# Mutations in a nanobody against a Bacteroidota monooxygenase

The target was an antibiotic biosynthesis monooxygenase from Bacteroidota.

Target sequence: MNKKEIYVYAKWQVKVGKLNDVLQIMKEASQKSAEEKGNLFYKIHQSKTDENTLILFEGYENESAVESHRNSEHYKTLVLEQVLPLLENREVIVMNSLF

Starting nanobody, numbered sequentially along the chain: QVQLVETGGGLVQPGGSLRLSCAASGFDISNATMGWARQVPGKGLEWVSRIYLFDYTFYQDSVKGRFTISRDNAKSTVYLQMNSLKPEDTAVYYCAKRSSPGLKLITLWGQGTQVTVSS

This is the structural model for those sequences.
Amino acid sequence: MNKKEIYVYAKWQVKVGKLNDVLQIMKEASQKSAEEKGNLFYKIHQSKTDENTLILFEGYENESAVESHRNSEHYKTLVLEQVLPLLENREVIVMNSLF
Amino acid sequence: QVQLVETGGGLVQPGGSLRLSCAASGFDISNATMGWARQVPGKGLEWVSRIYLFDYTFYQDSVKGRFTISRDNAKSTVYLQMNSLKPEDTAVYYCAKRSSPGLKLITLWGQGTQVTVSS
């Protein structure tokens, strides 16, 4: 039985001129993600030096909660189908807490 | 002018393999969400697999581990490798392009290719 919480870092490099579209989409996507039963938090941050760089930091109770998020309609529709075409780059790192 | 043409269907025995190809024209497949859906006889259309930007993929639970979606940007072609085929995989398979003009999801379909899995 794995009791370890799972954390996710994502770095999004938004295409020039697409920031407002991404932020509009993510208002709904972040709210729905934070309402998921196994979600601990879902936070979006903007770089202070590059307005088109967004950092997402997410927490989930366990691996099953991460899988539920990845299969949700709001993730597939809003993030995978609507946001990704507006990005130049995306990096995702799934993480354990060390201390 | 956007076209999707599927090939590679056919008759195969249970446990066999097929590779479906979707030749795309009129757009750059590297910038699109692409996918495969199937229509089982007498039933509705269901998604089988999608390939999103940045190499993210989706598979229906019943095909995970057996089917692999991929694309070759140079040939403008999307593939569905189908291994360990079962009679329940019998369907017409459609290639699809997904786009979201004005945040409204729209699907463009190919003509379909028949896959029949039978003894």

All structures and effects on binding were computational predictions, and none was measured.

## Round 1: Phe54 to Val

Predicted affinity following Phe54 to Val turned out far lower than that of the starting design, which remained the reference. In the binder's CDR2, Phe54 had rested against target Leu84 and the stretch from Leu87 to Arg90. With valine, the nanobody could not be placed reliably. The short, branched side chain probably could not span the surface that the ring had covered.

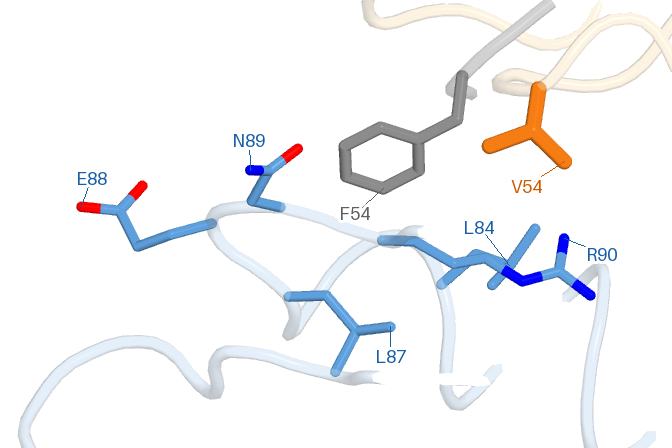
Phe54 to Val beside target Leu84 and Leu87 through Arg90, with the old side chain gray, the new one orange and target residues blue. These views use one predicted model apiece and draw its polar contacts as dashes; some don't hold up in repeat predictions, and the text doesn't count them.

## Round 2: Phe58 to Asp

Where Phe58 was mutated to Asp, predicted affinity climbed, and the variant became the reference. This CDR2 phenylalanine had only grazed target Asn71 and Lys76, whereas aspartate formed a salt bridge with Lys76, plausibly a better use of a polar site. Elsewhere, binder Tyr56 gained contact with target Leu84, and binder Ser100 a hydrogen bond to target Gln82, although binder Arg50 now lay near the like charge of target Lys76.

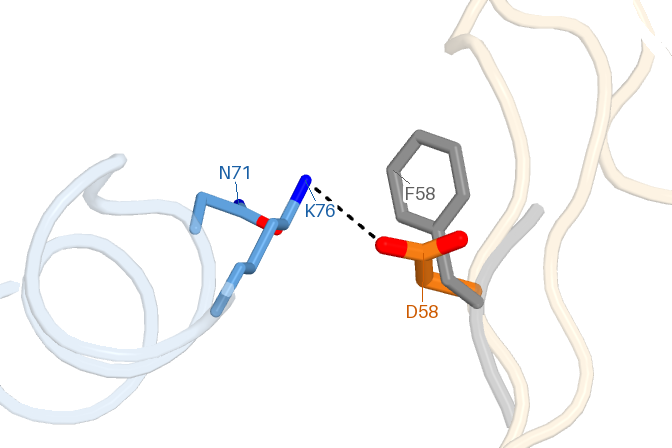
Phe58 to Asp, with target Asn71 and Lys76.

## Round 3: Tyr52 to Phe and Phe54 to Gly

The variant combining Tyr52 to Phe with Phe54 to Gly, modelled with the target, was seemingly a much weaker binder and was set aside. In CDR2, Tyr52 had lain against target Leu80 and Glu81, and Phe54 against the patch from Leu84 to Arg90. No convincing complex emerged. Losing the ring at 54 was a likely cause, given round 1, but this pair did not separate the two effects.

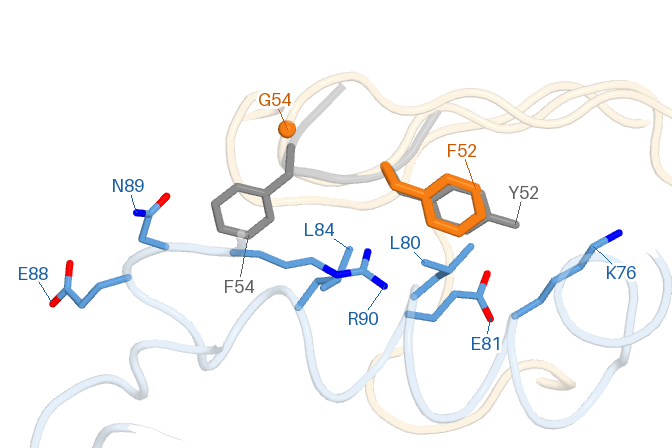
Tyr52 to Phe and Phe54 to Gly, overlaid on the earlier pose near target Leu80, Glu81, Leu84 and Arg90.

## Round 4: Ser100 to Arg

Changing Ser100 to Arg made the binder's predicted hold far looser, so serine was kept. This CDR3 residue had touched target Gln82 and formed a hydrogen bond with it, while the arginine variant had no dependable binding geometry. A site suited to a small hydroxyl may have been unable to accommodate a long, charged side chain.

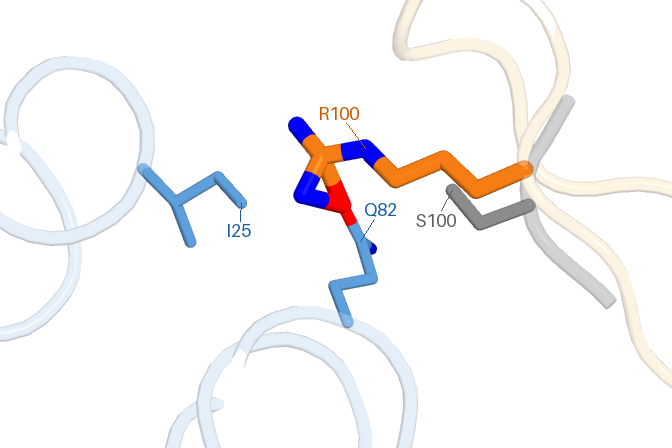
Ser100 to Arg, with target Ile25 and Gln82.

## Round 5: Tyr56 to Glu

Predicted binding after Tyr56 to Glu was better than that of the reference, and the mutation was carried forward. The CDR2 tyrosine had contacted target Leu84 and Arg90, with a hydrogen bond to the latter. Glutamate lay against target Leu80 and Arg90 and formed a salt bridge with the arginine. Pairing opposite charges apparently outweighed the accompanying loss of contact between binder Ser100 and target Gln82.

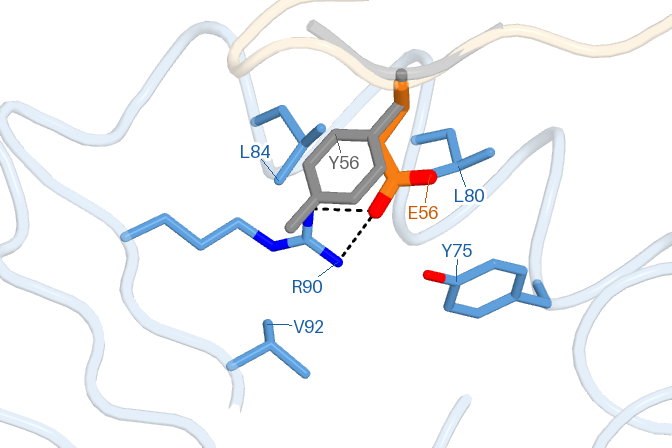
Tyr56 to Glu, with target Tyr75, Leu80, Leu84 and Arg90.

## Round 6: Tyr52 to Asn

Computed affinity following Tyr52 to Asn turned out much lower, and the reference stood. The CDR2 ring had covered target Leu80 and Glu81, but with asparagine the nanobody's position became uncertain. A small polar amide presumably offered too little surface to the leucine and to the hydrocarbon part of the glutamate.

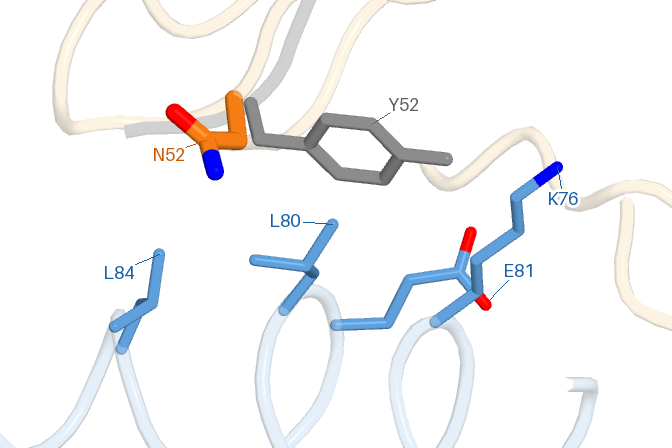
Tyr52 to Asn, superimposed on the earlier pose beside target Lys76, Leu80, Glu81 and Leu84.

## Round 7: Thr33 to Lys

Where Thr33 was mutated to Lys, predicted affinity fell sharply, and threonine was retained. This CDR1 residue had made only glancing contact with target Leu80 and Glu81. Although lysine could in principle pair with that glutamate, no reliable complex was obtained. Its length may have mattered more than its complementary charge.

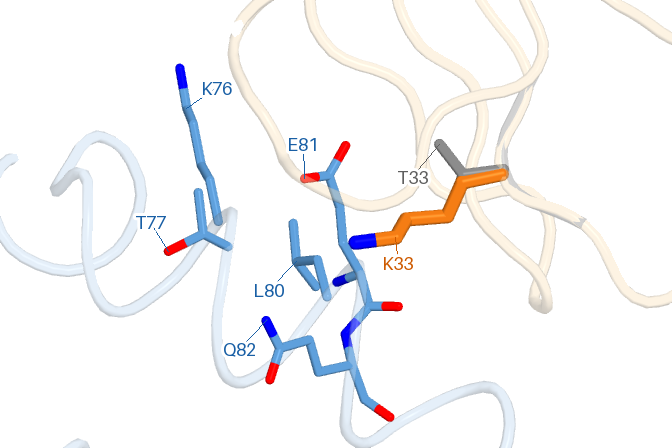
Thr33 to Lys, overlaid on the earlier pose near target Thr77, Leu80 and Glu81.

## Round 8: Tyr52 to Phe

The Tyr52 to Phe variant, modelled in complex with the target, seemed about equal to the reference, which kept its tyrosine. Phenylalanine preserved the contacts with target Leu80 and Glu81, and binder Leu103 gained a backbone hydrogen bond to target Gln82. Set beside the asparagine result, this suggested that the ring mattered and the hydroxyl was dispensable. It also pointed to Gly54 as the main liability in round 3.

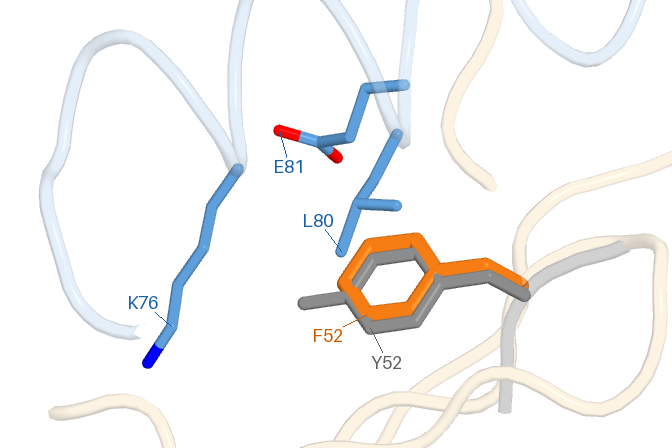
Tyr52 to Phe, with target Lys76, Leu80 and Glu81.

## Round 9: Thr33 to Glu

Changing Thr33 to Glu greatly loosened the predicted hold, and the mutation was dropped. Threonine had sat at the edge of contact with target Leu80 and Glu81; the variant could not be positioned with confidence. Repulsion from Glu81 was possible, but lysine had also fared badly. A simpler inference was that this position tolerated long, charged side chains poorly, whatever their sign.

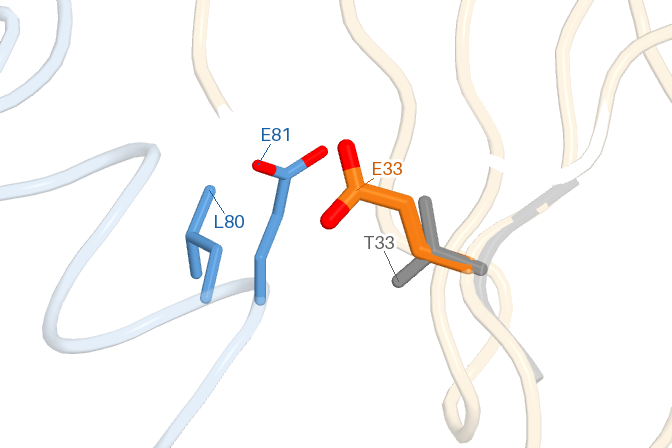
Thr33 to Glu, superimposed on the earlier pose beside target Leu80 and Glu81.

## Round 10: Leu53 to Asp and Phe54 to Tyr

Predicted binding after Leu53 to Asp and Phe54 to Tyr was far worse than that of the reference, and neither was kept. Binder Leu53 had rested on target Leu84 and Pro85, next to the patch covered by its CDR2 neighbour Phe54. The variant gave no trustworthy arrangement. A charge against that nonpolar surface was probably costly, although the added hydroxyl at 54 could also have contributed.

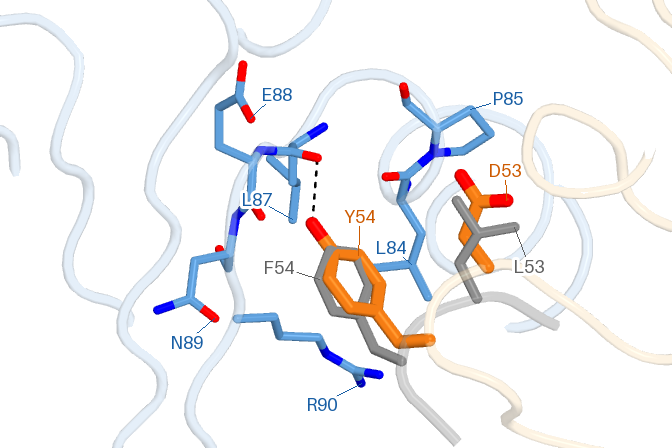
Leu53 to Asp and Phe54 to Tyr, with target Leu84, Pro85 and Leu87 through Arg90.

## Round 11: Asn31 to Thr and Asp58 to Ser

Predicted affinity following Asn31 to Thr and Asp58 to Ser turned out higher, and both entered the reference. In CDR1, Asn31 had brushed target Pro85, while threonine made no persistent contact. In CDR2, Ser58 still touched target Lys76 but gave up the salt bridge.

Elsewhere, binder Thr33 settled against target Glu81, and salt bridges appeared from binder Arg50 to target Glu73 and from framework Lys64 to target Glu67. These gains may have more than repaid the lost charge pair, but neither mutation could be credited alone.

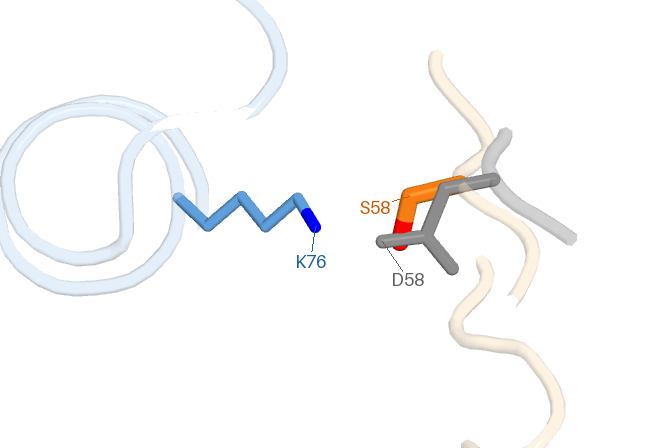
Asp58 to Ser, with target Lys76.

## Round 12: Phe54 to Asp

Where Phe54 was mutated to Asp, computed affinity dropped steeply, leaving the reference unchanged. The ring's broad contact with target Leu84 and Leu87 through Arg90 gave way to a poorly defined complex. Like valine and glycine, aspartate lacked the large, flat surface that this patch seemed to require. Its charge may also have been unwelcome near target Glu88.

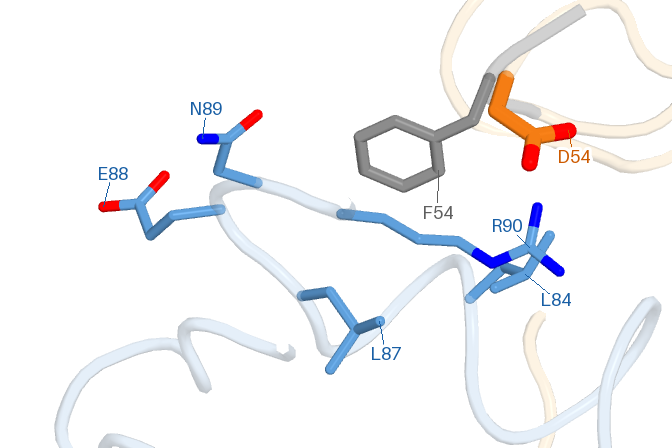
Phe54 to Asp, overlaid on the earlier pose beside target Leu84 and Leu87 through Arg90.

## Round 13: Leu103 to Ile

The Leu103 to Ile variant, modelled with the target, appeared to be a far weaker binder and was discarded. In CDR3, leucine had contacted target Asp21, Gln24 and Ile25 and made a backbone hydrogen bond to target Gln82. Isoleucine retained only the Ile25 contact, and the bond from binder Ser100 to Gln82, present again in the reference, was lost. Because the two side chains are isomers, shape was the likely cause: branching nearer the backbone may have disturbed the loop's fit.

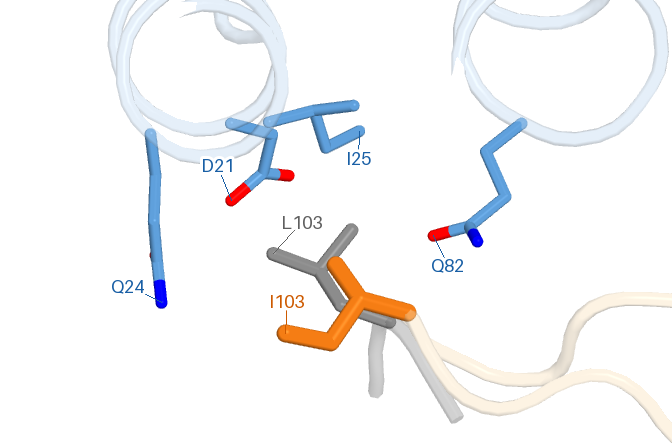
Leu103 to Ile, with target Asp21, Gln24, Ile25 and Gln82.

## Round 14: Glu56 to Tyr and Leu103 to Asp

Changing Glu56 to Tyr and Leu103 to Asp left the predicted hold much looser, and the pair was rejected. Tyr56 touched target Leu84 and Arg90 without the former salt bridge, while Asp103 kept none of leucine's steady contacts. Binder Phe54 also lost touch with target Leu87, Glu88 and Asn89. Both mutations plausibly contributed, since one reversed an earlier gain and the other put an acid where leucine had met target Asp21 and Ile25.

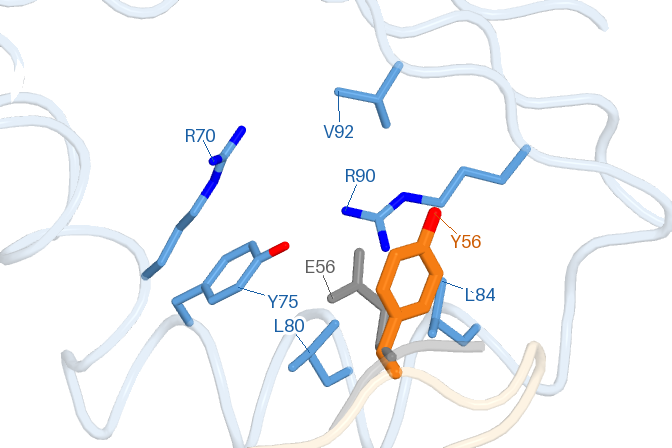
Glu56 to Tyr, with target Tyr75, Leu80, Leu84 and Arg90.

## Round 15: Arg50 to Asn and Ser58 to Glu

Computed binding after Arg50 to Asn and Ser58 to Glu was far worse than that of the reference, so neither CDR2 mutation was adopted. Arg50 had formed salt bridges with target Glu73 and Glu81, whereas asparagine found no steady partner. Glu58 added a salt bridge to the existing contact with target Lys76.

The nanobody shifted, bringing its Pro101 against target Pro85, while its Thr33, Ser100 and Leu103 lost links to target Glu81, Gln82 and Gln24, respectively. The new charge pair apparently could not offset these losses.

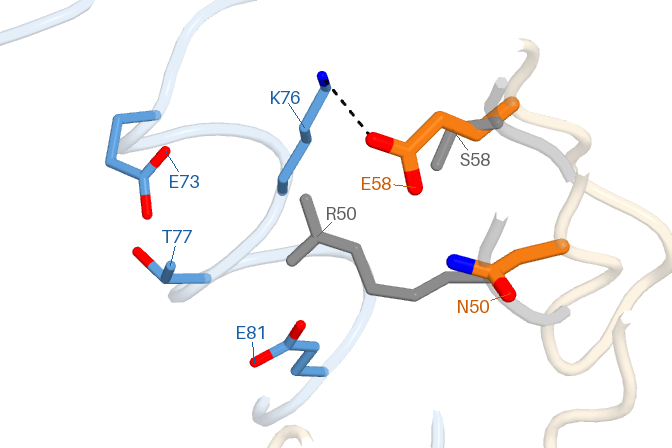
Arg50 to Asn and Ser58 to Glu, with target Glu73, Lys76, Thr77 and Glu81.

## Round 16: Arg50 to Thr

Predicted affinity following Arg50 to Thr turned out far lower, and arginine stayed. Threonine made no lasting target contact, and the nanobody again shifted. Binder Glu56 gained contact with target Leu84, but binder Thr33, Ser58 and Ser100 lost their respective links to target Glu81, Lys76 and Gln82. This single mutation suggested that arginine's bridges to target Glu73 and Glu81 oriented the binder and outweighed any repulsion from Lys76.

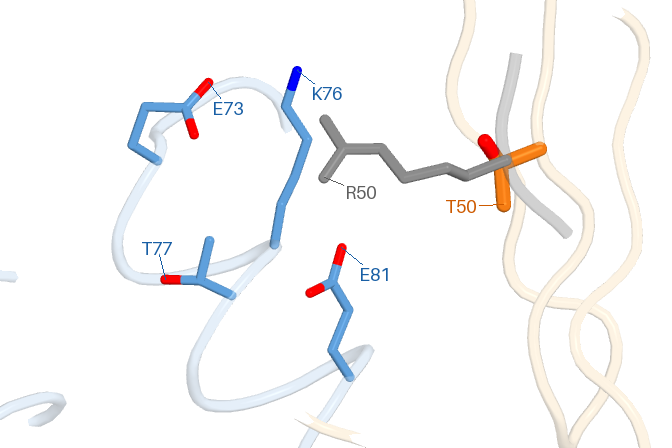
Arg50 to Thr, with target Glu73, Lys76, Thr77 and Glu81.

## Round 17: Thr33 to His and Leu53 to Tyr

Where Thr33 to His was combined with Leu53 to Tyr, predicted affinity plunged, and the reference was retained. Thr33 in CDR1 had contacted target Glu81, and Leu53 in CDR2 had contacted target Leu84 and Pro85. With rings at both positions, no credible placement was found. Crowding was a reasonable explanation, though it could not be assigned to either mutation.

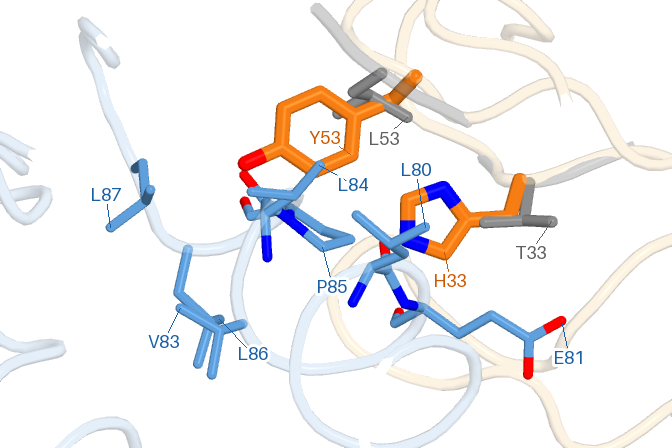
Thr33 to His and Leu53 to Tyr, superimposed on the earlier pose near target Leu80, Glu81, Leu84 and Pro85.

## The design with Asn31 to Thr, Tyr56 to Glu and Phe58 to Ser

The best design overall was the reference established in round 11. It was predicted to bind far better than the starting nanobody, and its interface was modelled with confidence.

Final sequence: QVQLVETGGGLVQPGGSLRLSCAASGFDISTATMGWARQVPGKGLEWVSRIYLFDETSYQDSVKGRFTISRDNAKSTVYLQMNSLKPEDTAVYYCAKRSSPGLKLITLWGQGTQVTVSS

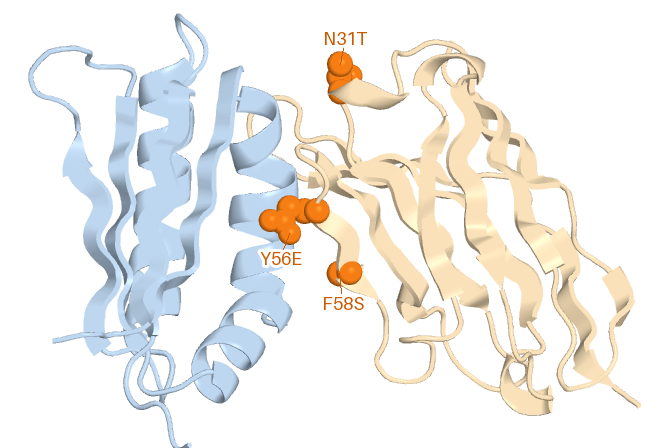
The whole final complex, with the target pale blue, the binder pale orange and the side chains that differ from the start as orange spheres.

## What the predictions favored for this target

The predictions favored nonpolar CDR2 side chains against the target surface around Leu80, Leu84 and Pro85: tyrosine or phenylalanine at binder position 52, leucine at 53 and phenylalanine at 54. In CDR3, leucine at 103 fitted against target Asp21, Gln24 and Ile25, where even isoleucine was a poor substitute.

Complementary charges surrounded these contacts. Single mutations supported binder Arg50, facing target Glu73 and Glu81, and binder Glu56, facing target Arg90. Binder Lys64 and Arg98 paired with target Glu67 and Glu81, respectively, and binder Leu105 lay against target Thr77, Glu81 and Gln82, but these positions were never varied. Small polar residues suited binder positions 33, 58 and 100, and the best design needed no salt bridge at 58.

The predictions argued against removing the rings at 52 or 54, shortening Arg50, and placing long, charged side chains at 33 or 100. Aspartate at 53 or 103 and added rings at 33 and 53 also appeared unfavorable, although that evidence came only from paired mutations.